# Designing a nanobody against the tellurite resistance protein TerB

The target is the tellurite resistance protein TerB from Cytophagales, possibly a single domain of it.

TerB sequence: MDSTTKKALLLLKSLIFHYHGLDEEEREMLEKTADSIQAKDEMEWANNFIAEDYLSAFKRSRQFLSKVFIRMNESDRVKYLMEVWEETHKKGYVTEMETTAILTLSKDWQVEKKFLERVKD

Starting nanobody, numbered sequentially along the chain: QVQLVETGGGLVQPGGSLRLSCAASGFSFIILYTGWARQVPGKGLEWVSYISLGGKTYYQDSVKGRFTISRDNAKSTVYLQMNSLKPEDTAVYYCATRYIDTDDVTLRISWGQGTQVTVSS

Modelled complex:
Amino acid sequence: MDSTTKKALLLLKSLIFHYHGLDEEEREMLEKTADSIQAKDEMEWANNFIAEDYLSAFKRSRQFLSKVFIRMNESDRVKYLMEVWEETHKKGYVTEMETTAILTLSKDWQVEKKFLERVKD
Amino acid sequence: QVQLVETGGGLVQPGGSLRLSCAASGFSFIILYTGWARQVPGKGLEWVSYISLGGKTYYQDSVKGRFTISRDNAKSTVYLQMNSLKPEDTAVYYCATRYIDTDDVTLRISWGQGTQVTVSS
Repeated sequence: MDSTTKKALLLLKSLIFHYHGLDEEEREMLEKTADSIQAKDEMEWANNFIAEDYLSAFKRSRQFLSKVFIRMNESDRVKYLMEVWEETHKKGYVTEMETTAILTLSKDWQVEKKFLERVKD
Repeated sequence: QVQLVETGGGLVQPGGSLRLSCAASGFSFIILYTGWARQVPGKGLEWVSYISLGGKTYYQDSVKGRFTISRDNAKSTVYLQMNSLKPEDTAVYYCATRYIDTDDVTLRISWGQGTQVTVSS
């Protein structure tokens, strides 16, 4: 897995988790993900990417993530969206910001219908 | 679009009980959560209780222990069991749902027509 893909995976999770504030469980999951793919530097990069300007972070993240994820096959794009969806919605509360963000990314990555089919399952 | 129909309102004495029902119908949607809001005379609209896609329930502090929200997926219906009713529970109760419109992949809200609950001697 190249460094750009590692950056994209960590940026996706970090961006979505920041809407709740980064709780201990989410922090541990990010660190475990980074360790498993040897991406400690990429995790730091993702954190700095968001912190550089919180107001533009979502817009800048959309551009970066789209360039990387559109090159993946459709099933992988849907898989990674489902991972952040499940984490956000398994806690039993609904946040409009995370949901809207994930739906927006699904459109950016051209998998919105396939993603919704999996959400219904 | 989602259509919601409430039933079960009425006049009840203090200490009594009522069961509100909210039946959902329509096409091209994924429901994220369904719940109840109430319009107390002379006050704004306030959330009372909701149940999420995962089945997690939430209650306003003033109704905890007295009200119970539940869902019957086979009937596409959400219930609010209201026990130990007090005069301050007098309100119009609206069912509401947050859902994804699967045609344009957007987050929307739909409201029922409201049902009157009156708690009086």

None of these binders has been made or tested, so every structure and binding effect here is a prediction.

## Round 1

The first replacement is tryptophan in place of Val105 in the binder's CDR3. The valine sits against TerB's Leu103, Lys107, Glu112 and Leu116, with a backbone hydrogen bond to Lys107. Basically, tryptophan pushes predicted binding sharply downward from the parent, meaning the best design so far. No reliable pose emerges, probably because the indole is too bulky here.

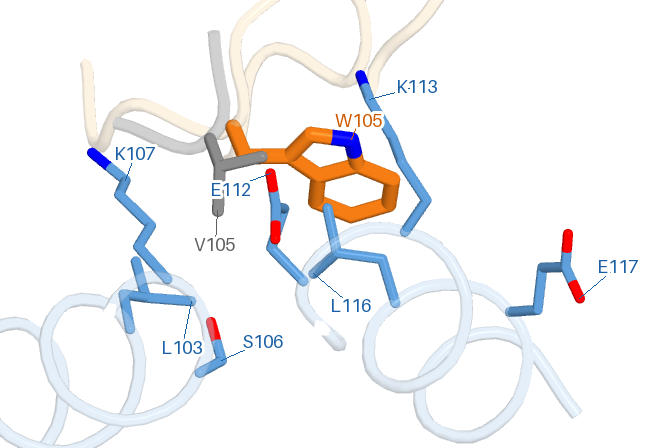
Tryptophan (orange) in place of Val105 (gray), overlaid on the parent's pose near TerB's Leu103, Lys107 and Leu116 (blue). Here and below, any dashes link polar atoms that lie close in one sampled model; the text counts only contacts that most of the models share.

## Round 2

Alanine goes in place of Ile31 in CDR1, and serine in place of Lys56 in CDR2. The isoleucine has no lasting target contact, while the lysine leans on TerB's Gly92. This variant is predicted to bind worse than the parent. Its placement is uncertain, and either shortened side chain could be responsible.

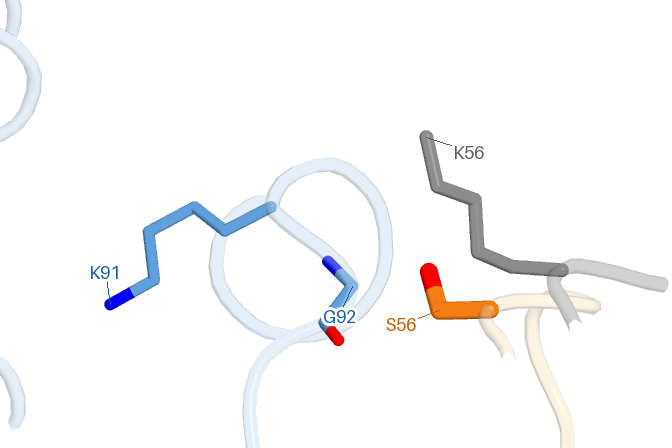
Serine in place of Lys56, with TerB's Lys91 and Gly92.

## Round 3

Next come methionine in place of Ile30 and phenylalanine in place of Ile100. Ile30 rests on TerB's Leu116, Val119 and Lys120, and Ile100 on its Trp85, Leu103 and Leu116. The variant is predicted to bind far less avidly than the parent, and has no dependable pose. Both replacements are hydrophobic, so shape may matter on this patch, though their effects can't be separated.

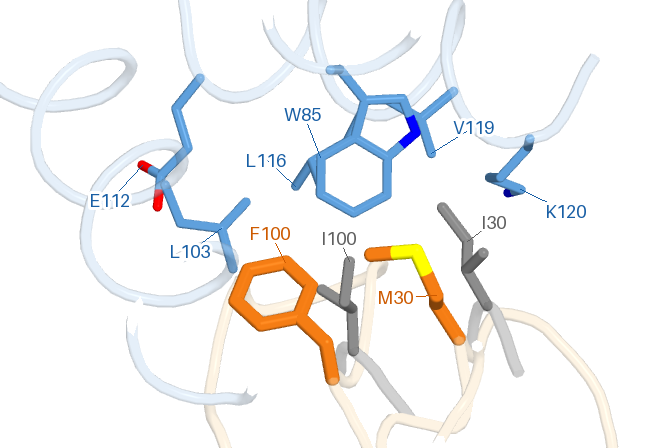
Methionine and phenylalanine in place of Ile30 and Ile100, with TerB's Trp85, Leu103, Leu116 and Val119.

## Round 4

This round puts lysine in place of Arg108, a CDR3 residue with no consistent hold on TerB. In terms of predicted binding, it is an improvement, and the variant becomes the parent. The lysine finds no steady partner either, and the binder's Asp104 loses a backbone hydrogen bond to TerB's Lys107. The contacts don't explain the gain.

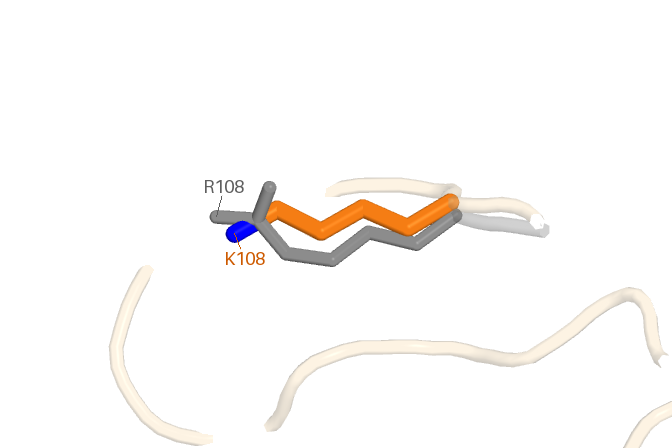
Lysine in place of Arg108, with no target residue close enough to draw.

## Round 5

CDR2 gets arginine in place of Gly54 and isoleucine in place of Lys56. The glycine has no regular target contact, and the lysine touches TerB's Gly92. Following these replacements, the binder is expected to bind more tightly, so both carry forward.

Arg54 forms a salt bridge with TerB's Glu86, and Ile56 lies against its Lys90 and Gly92, although the binder's Tyr33 loses a hydrogen bond to the target's Glu96. Pairing with an acid could help, as could removing a positive charge beside a target lysine.

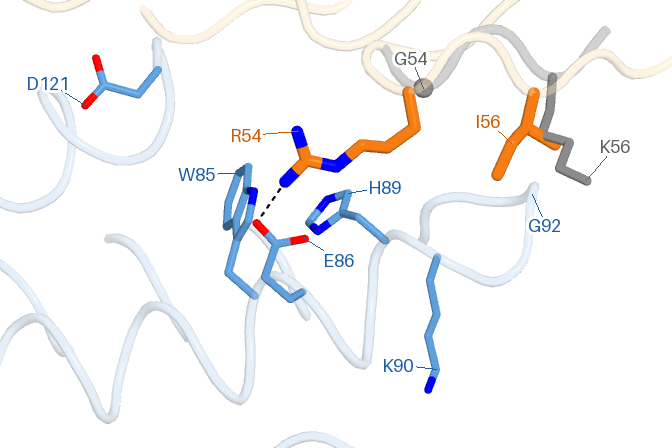
Arginine and isoleucine in place of Gly54 and Lys56, with TerB's Glu86, Lys90 and Gly92.

## Round 6

Here we have valine in place of Thr102, which touches TerB's Leu116 from CDR3. Basically, this moves predicted binding nowhere, and the parent stays. Valine is nearly the same shape and keeps the contact, suggesting that the threonine's hydroxyl contributes little.

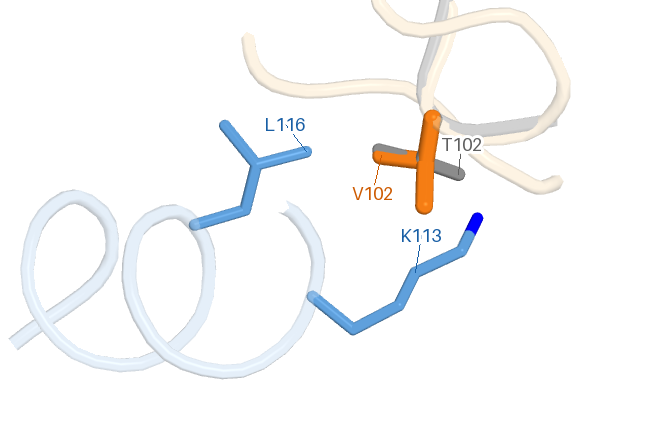
Valine in place of Thr102, with TerB's Lys113 and Leu116.

## Round 7

Serine goes in place of Thr106, a CDR3 residue that only grazes TerB's Leu103 and Lys107. The variant is computed to bind about as well as the parent, which is retained. Those faint contacts fade, while the binder's Thr102 gains a backbone hydrogen bond to TerB's Lys113. The missing methyl group seems dispensable.

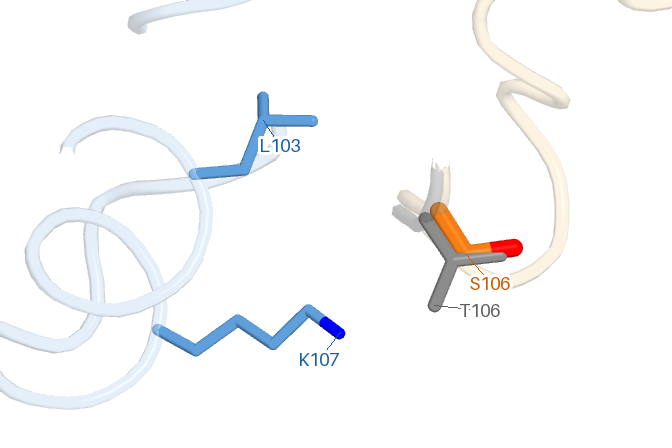
Serine in place of Thr106, with TerB's Leu103 and Lys107.

## Round 8

The replacements are glycine in place of Tyr33 in CDR1 and lysine in place of Ile56. The tyrosine lies on TerB's Val94, and the isoleucine on its Lys90 and Gly92. This variant is predicted to bind less avidly than the parent.

Gly33 has no lasting contact, and Lys56 just brushes TerB's Lys91 and Gly92. The binder's Ser52 and Thr102 gain contacts, but its Arg98 stops packing against TerB's Glu96. A floppier CDR1 or repulsion between lysines could account for the drop.

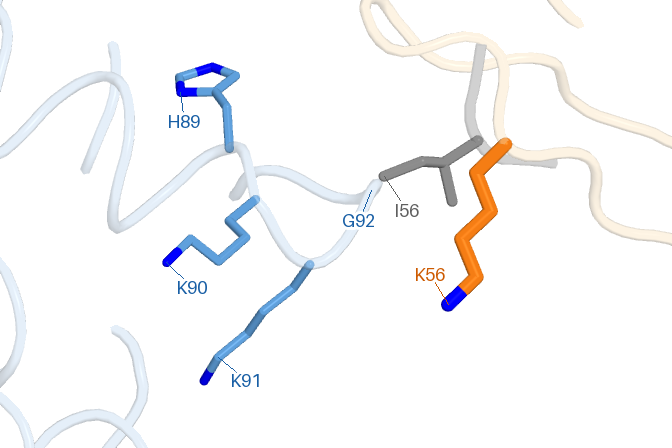
Lysine in place of Ile56, with TerB's Lys90, Lys91 and Gly92.

## Round 9

Now it's asparagine in place of Ser28, a CDR1 residue that doesn't steadily engage TerB. For predicted binding, this is neither a gain nor a loss, and the parent stands. Asparagine also stays clear of the target, presumably making the exchange of small polar groups unimportant.

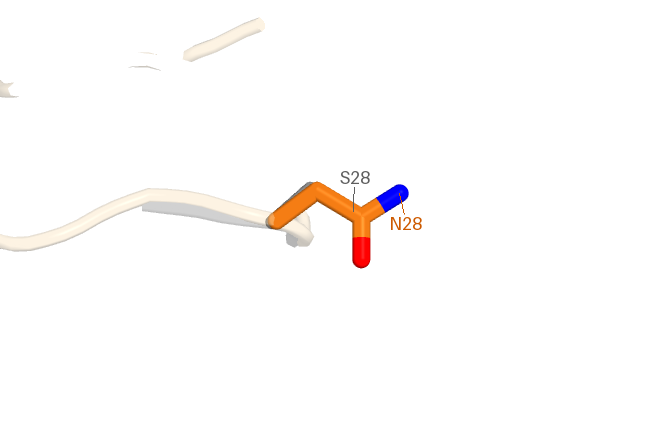
Asparagine in place of Ser28, with no target residue close enough to draw.

## Round 10

This round combines histidine in place of Leu32 with valine in place of Arg98. Leu32 in CDR1 sits on TerB's Trp85, while Arg98 in CDR3 lies against its Glu96 and forms a salt bridge with it. After these replacements, the binder is expected to bind much less tightly, and it can't be placed with confidence. A more polar neighbor for the tryptophan could be costly, as could losing the arginine's reach.

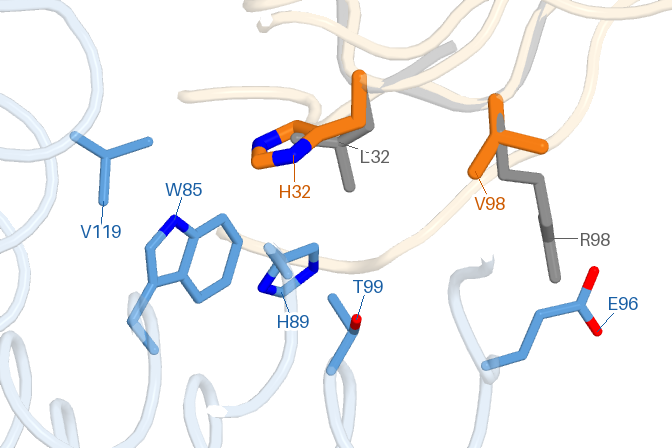
Histidine and valine in place of Leu32 and Arg98, overlaid on the parent's pose near TerB's Trp85 and Glu96.

## Round 11

Tyrosine goes in place of Ile56, which contacts TerB's Lys90 and Gly92. Basically, predicted binding stays level, and isoleucine is kept. The tyrosine still touches Gly92 and hydrogen bonds to the backbone of Lys90, apparently an even trade. There seems to be room for different large, uncharged side chains.

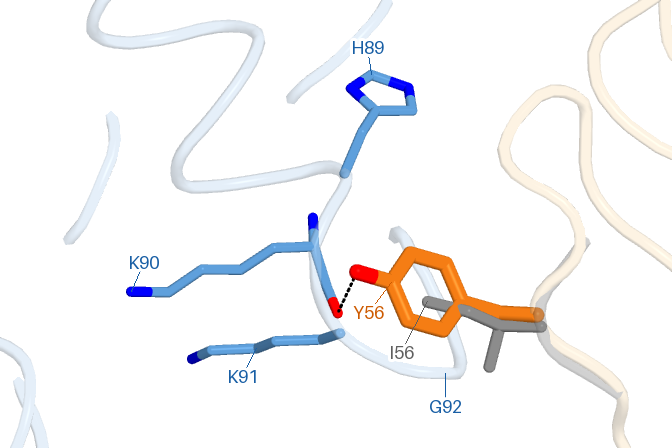
Tyrosine in place of Ile56, with TerB's Lys90 and Gly92.

## Round 12

The replacement is valine in place of Ile30, which spans TerB's Leu116, Val119 and Lys120. The variant is predicted to bind worse than the parent. Valine reaches only Lys120, so being one carbon shorter probably costs it the hydrophobic contact with the leucine and valine on this helix.

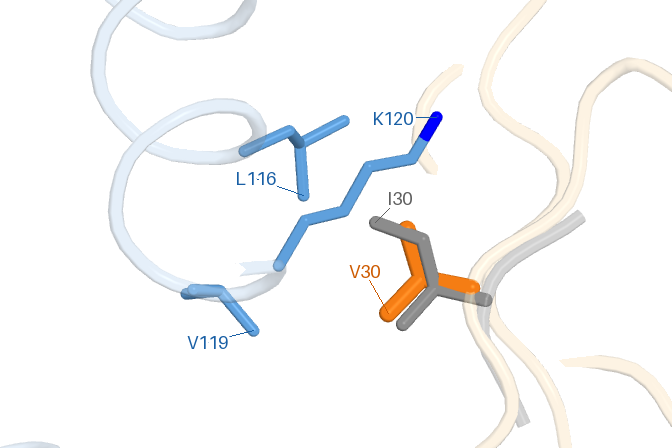
Valine in place of Ile30, with TerB's Leu116, Val119 and Lys120.

## Round 13

Next is lysine in place of Val105, the residue nestled among TerB's Leu103, Lys107, Glu112 and Leu116. This variant is expected to bind far less avidly than the parent. No convincing pose appears, even with Glu112 available as a charge partner. Together with the tryptophan result, this suggests a site suited to a compact, nonpolar side chain.

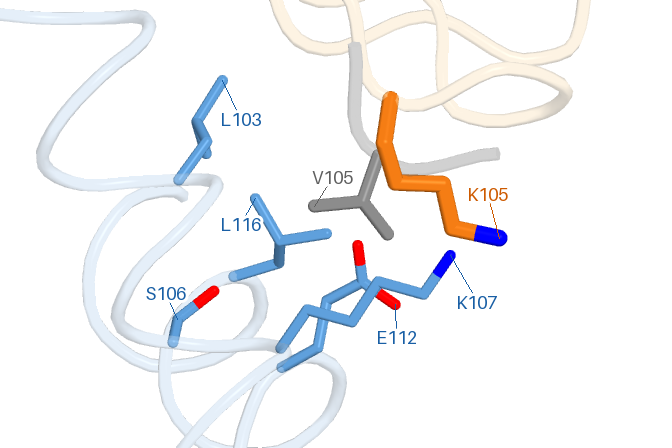
Lysine in place of Val105, with TerB's Leu103, Lys107, Glu112 and Leu116.

## Round 14

CDR3 gets glutamate in place of Leu107, which rests on TerB's Glu96 and Thr99. In terms of predicted binding, this is a big step backward.

Glutamate touches the same residues, putting an acid against an acid, and the likely cost is repulsion. The binder's Arg98 loses its salt bridge to Glu96 and hydrogen bonds to the backbone of TerB's Val94. New contacts from the binder's Tyr33 and Arg54 don't compensate.

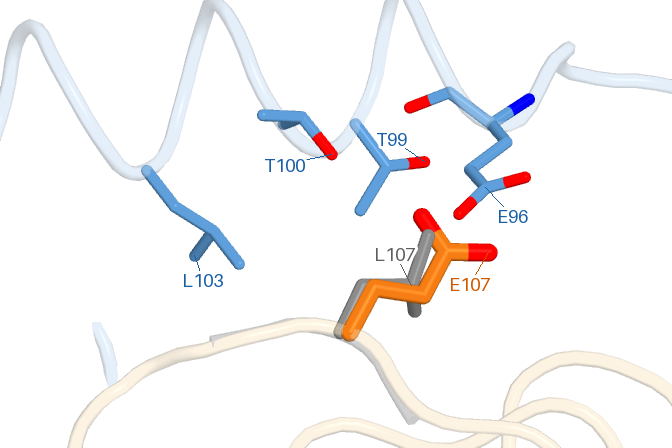
Glutamate in place of Leu107, with TerB's Glu96 and Thr99.

## Round 15

Here lysine goes in place of Arg54, and proline in place of Thr106. The arginine pairs with TerB's Glu86, and the threonine skims its Leu103 and Lys107. With these replacements, the binder is expected to bind much less tightly, and its pose is unresolved. Proline might distort the backbone beside the binder's Val105, or lysine might pair less well with Glu86; neither is tried alone.

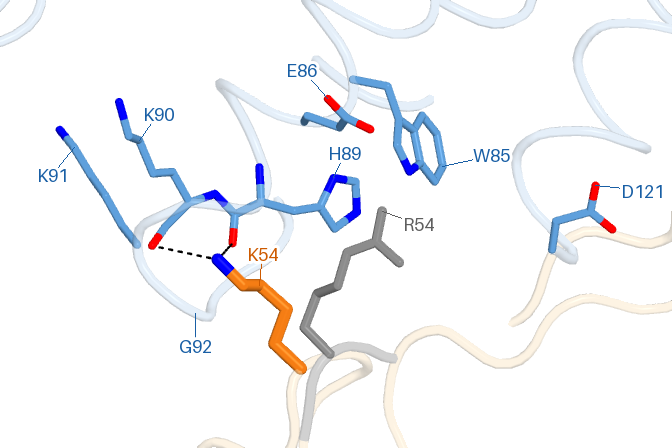
Lysine in place of Arg54, with TerB's Glu86, His89 and Lys90.

## Round 16

This round pairs aspartate in place of Tyr33 with glutamate in place of Ile109. The tyrosine contacts TerB's Val94, while the isoleucine in CDR3 has no steady target partner. Basically, the pair pushes predicted binding upward, giving a new parent.

Asp33 only brushes TerB's Tyr93, and Glu109 makes no lasting contact. However, the binder's Leu53 now settles against the target's Trp85 and His89, and Arg54 also meets His89. Arg98 loses its packing and salt bridge with TerB's Glu96, so neither that bridge nor a ring at binder position 33 looks essential. A better-seated CDR2 may explain the gain, but neither replacement can take sole credit.

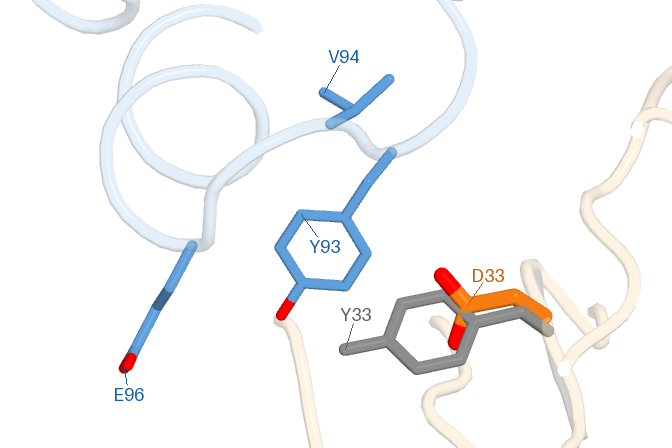
Aspartate in place of Tyr33, with TerB's Tyr93, Val94 and Glu96.

## Round 17

Histidine goes in place of Ile30, and valine in place of Arg54. Ile30 covers TerB's Leu116, Val119 and Lys120, while Arg54 pairs with its Glu86 and touches His89. The variant is computed to bind much worse than the parent, with no trustworthy pose. Histidine may suit the hydrophobic patch poorly, and valine can't form a salt bridge, so either could contribute.

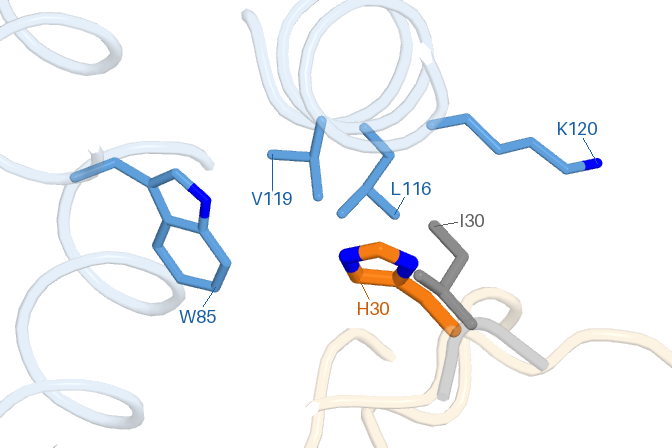
Histidine in place of Ile30, overlaid on the parent's pose near TerB's Leu116, Val119 and Lys120.

## Round 18

The replacements are serine in place of Asp33 and aspartate in place of Ser52 in CDR2. The old residues lightly touch TerB's Tyr93 and Gly92, respectively. This variant is predicted to bind far less avidly than the parent.

Ser33 has no steady contact, and Asp52 still only grazes Gly92. The binder's Arg54 and Tyr58 gain hydrogen bonds to the target's backbone, but Leu53 leaves TerB's Trp85, and Arg98 loses its packing and hydrogen bond with Tyr93. Relocating the negative charge may unsettle those neighbors.

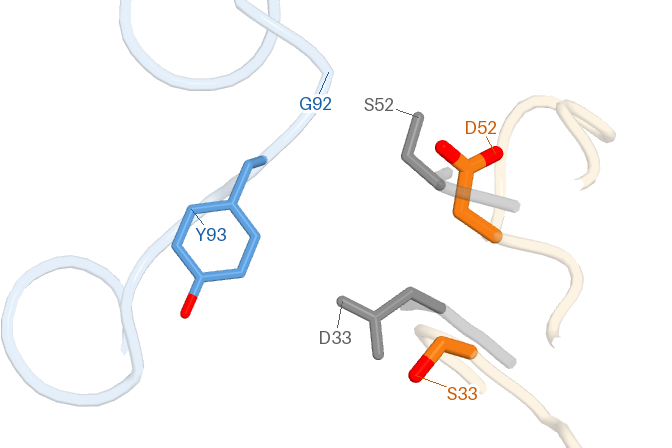
Serine and aspartate in place of Asp33 and Ser52, with TerB's Gly92 and Tyr93.

## What TerB wants from a binder

The best design comes from round 16 and carries Asp33, Arg54, Ile56, Lys108 and Glu109. It is predicted to bind far better than the starting nanobody, with moderate confidence in the modelled interface.

Final sequence: QVQLVETGGGLVQPGGSLRLSCAASGFSFIILDTGWARQVPGKGLEWVSYISLRGITYYQDSVKGRFTISRDNAKSTVYLQMNSLKPEDTAVYYCATRYIDTDDVTLKESWGQGTQVTVSS

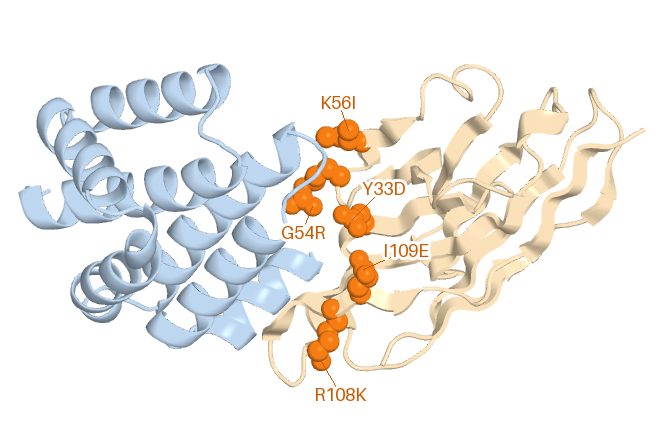
The final complex, with TerB pale blue, the binder pale orange and side chains that differ from the start as orange spheres.

The predictions favor well-fitted aliphatic side chains on TerB's helices. The clearest cases are the binder's Ile30 against the target's Leu116 and Val119, Val105 between its Leu103 and Leu116, and Leu107 over its Glu96 and Thr99. Binder residue Ile100 shares the Leu103 and Leu116 patch, while Leu32 and Leu53 cover TerB's Trp85, though none of these is tested alone.

Around that core, the favored design pairs Arg54 with TerB's Glu86 and sets Arg98 against the target's Tyr93 and Val94. Binder position 56 accepts isoleucine or tyrosine beside TerB's Gly92. Asp33 and Glu109 are supported only as a pair, and the benefit of Lys108 remains unexplained.

Conservative changes look tolerable at binder positions 28, 102 and 106. The predictions argue against shortening Ile30, putting a bulky ring or a long charged side chain at 105, and placing an acid at 107 next to TerB's Glu96.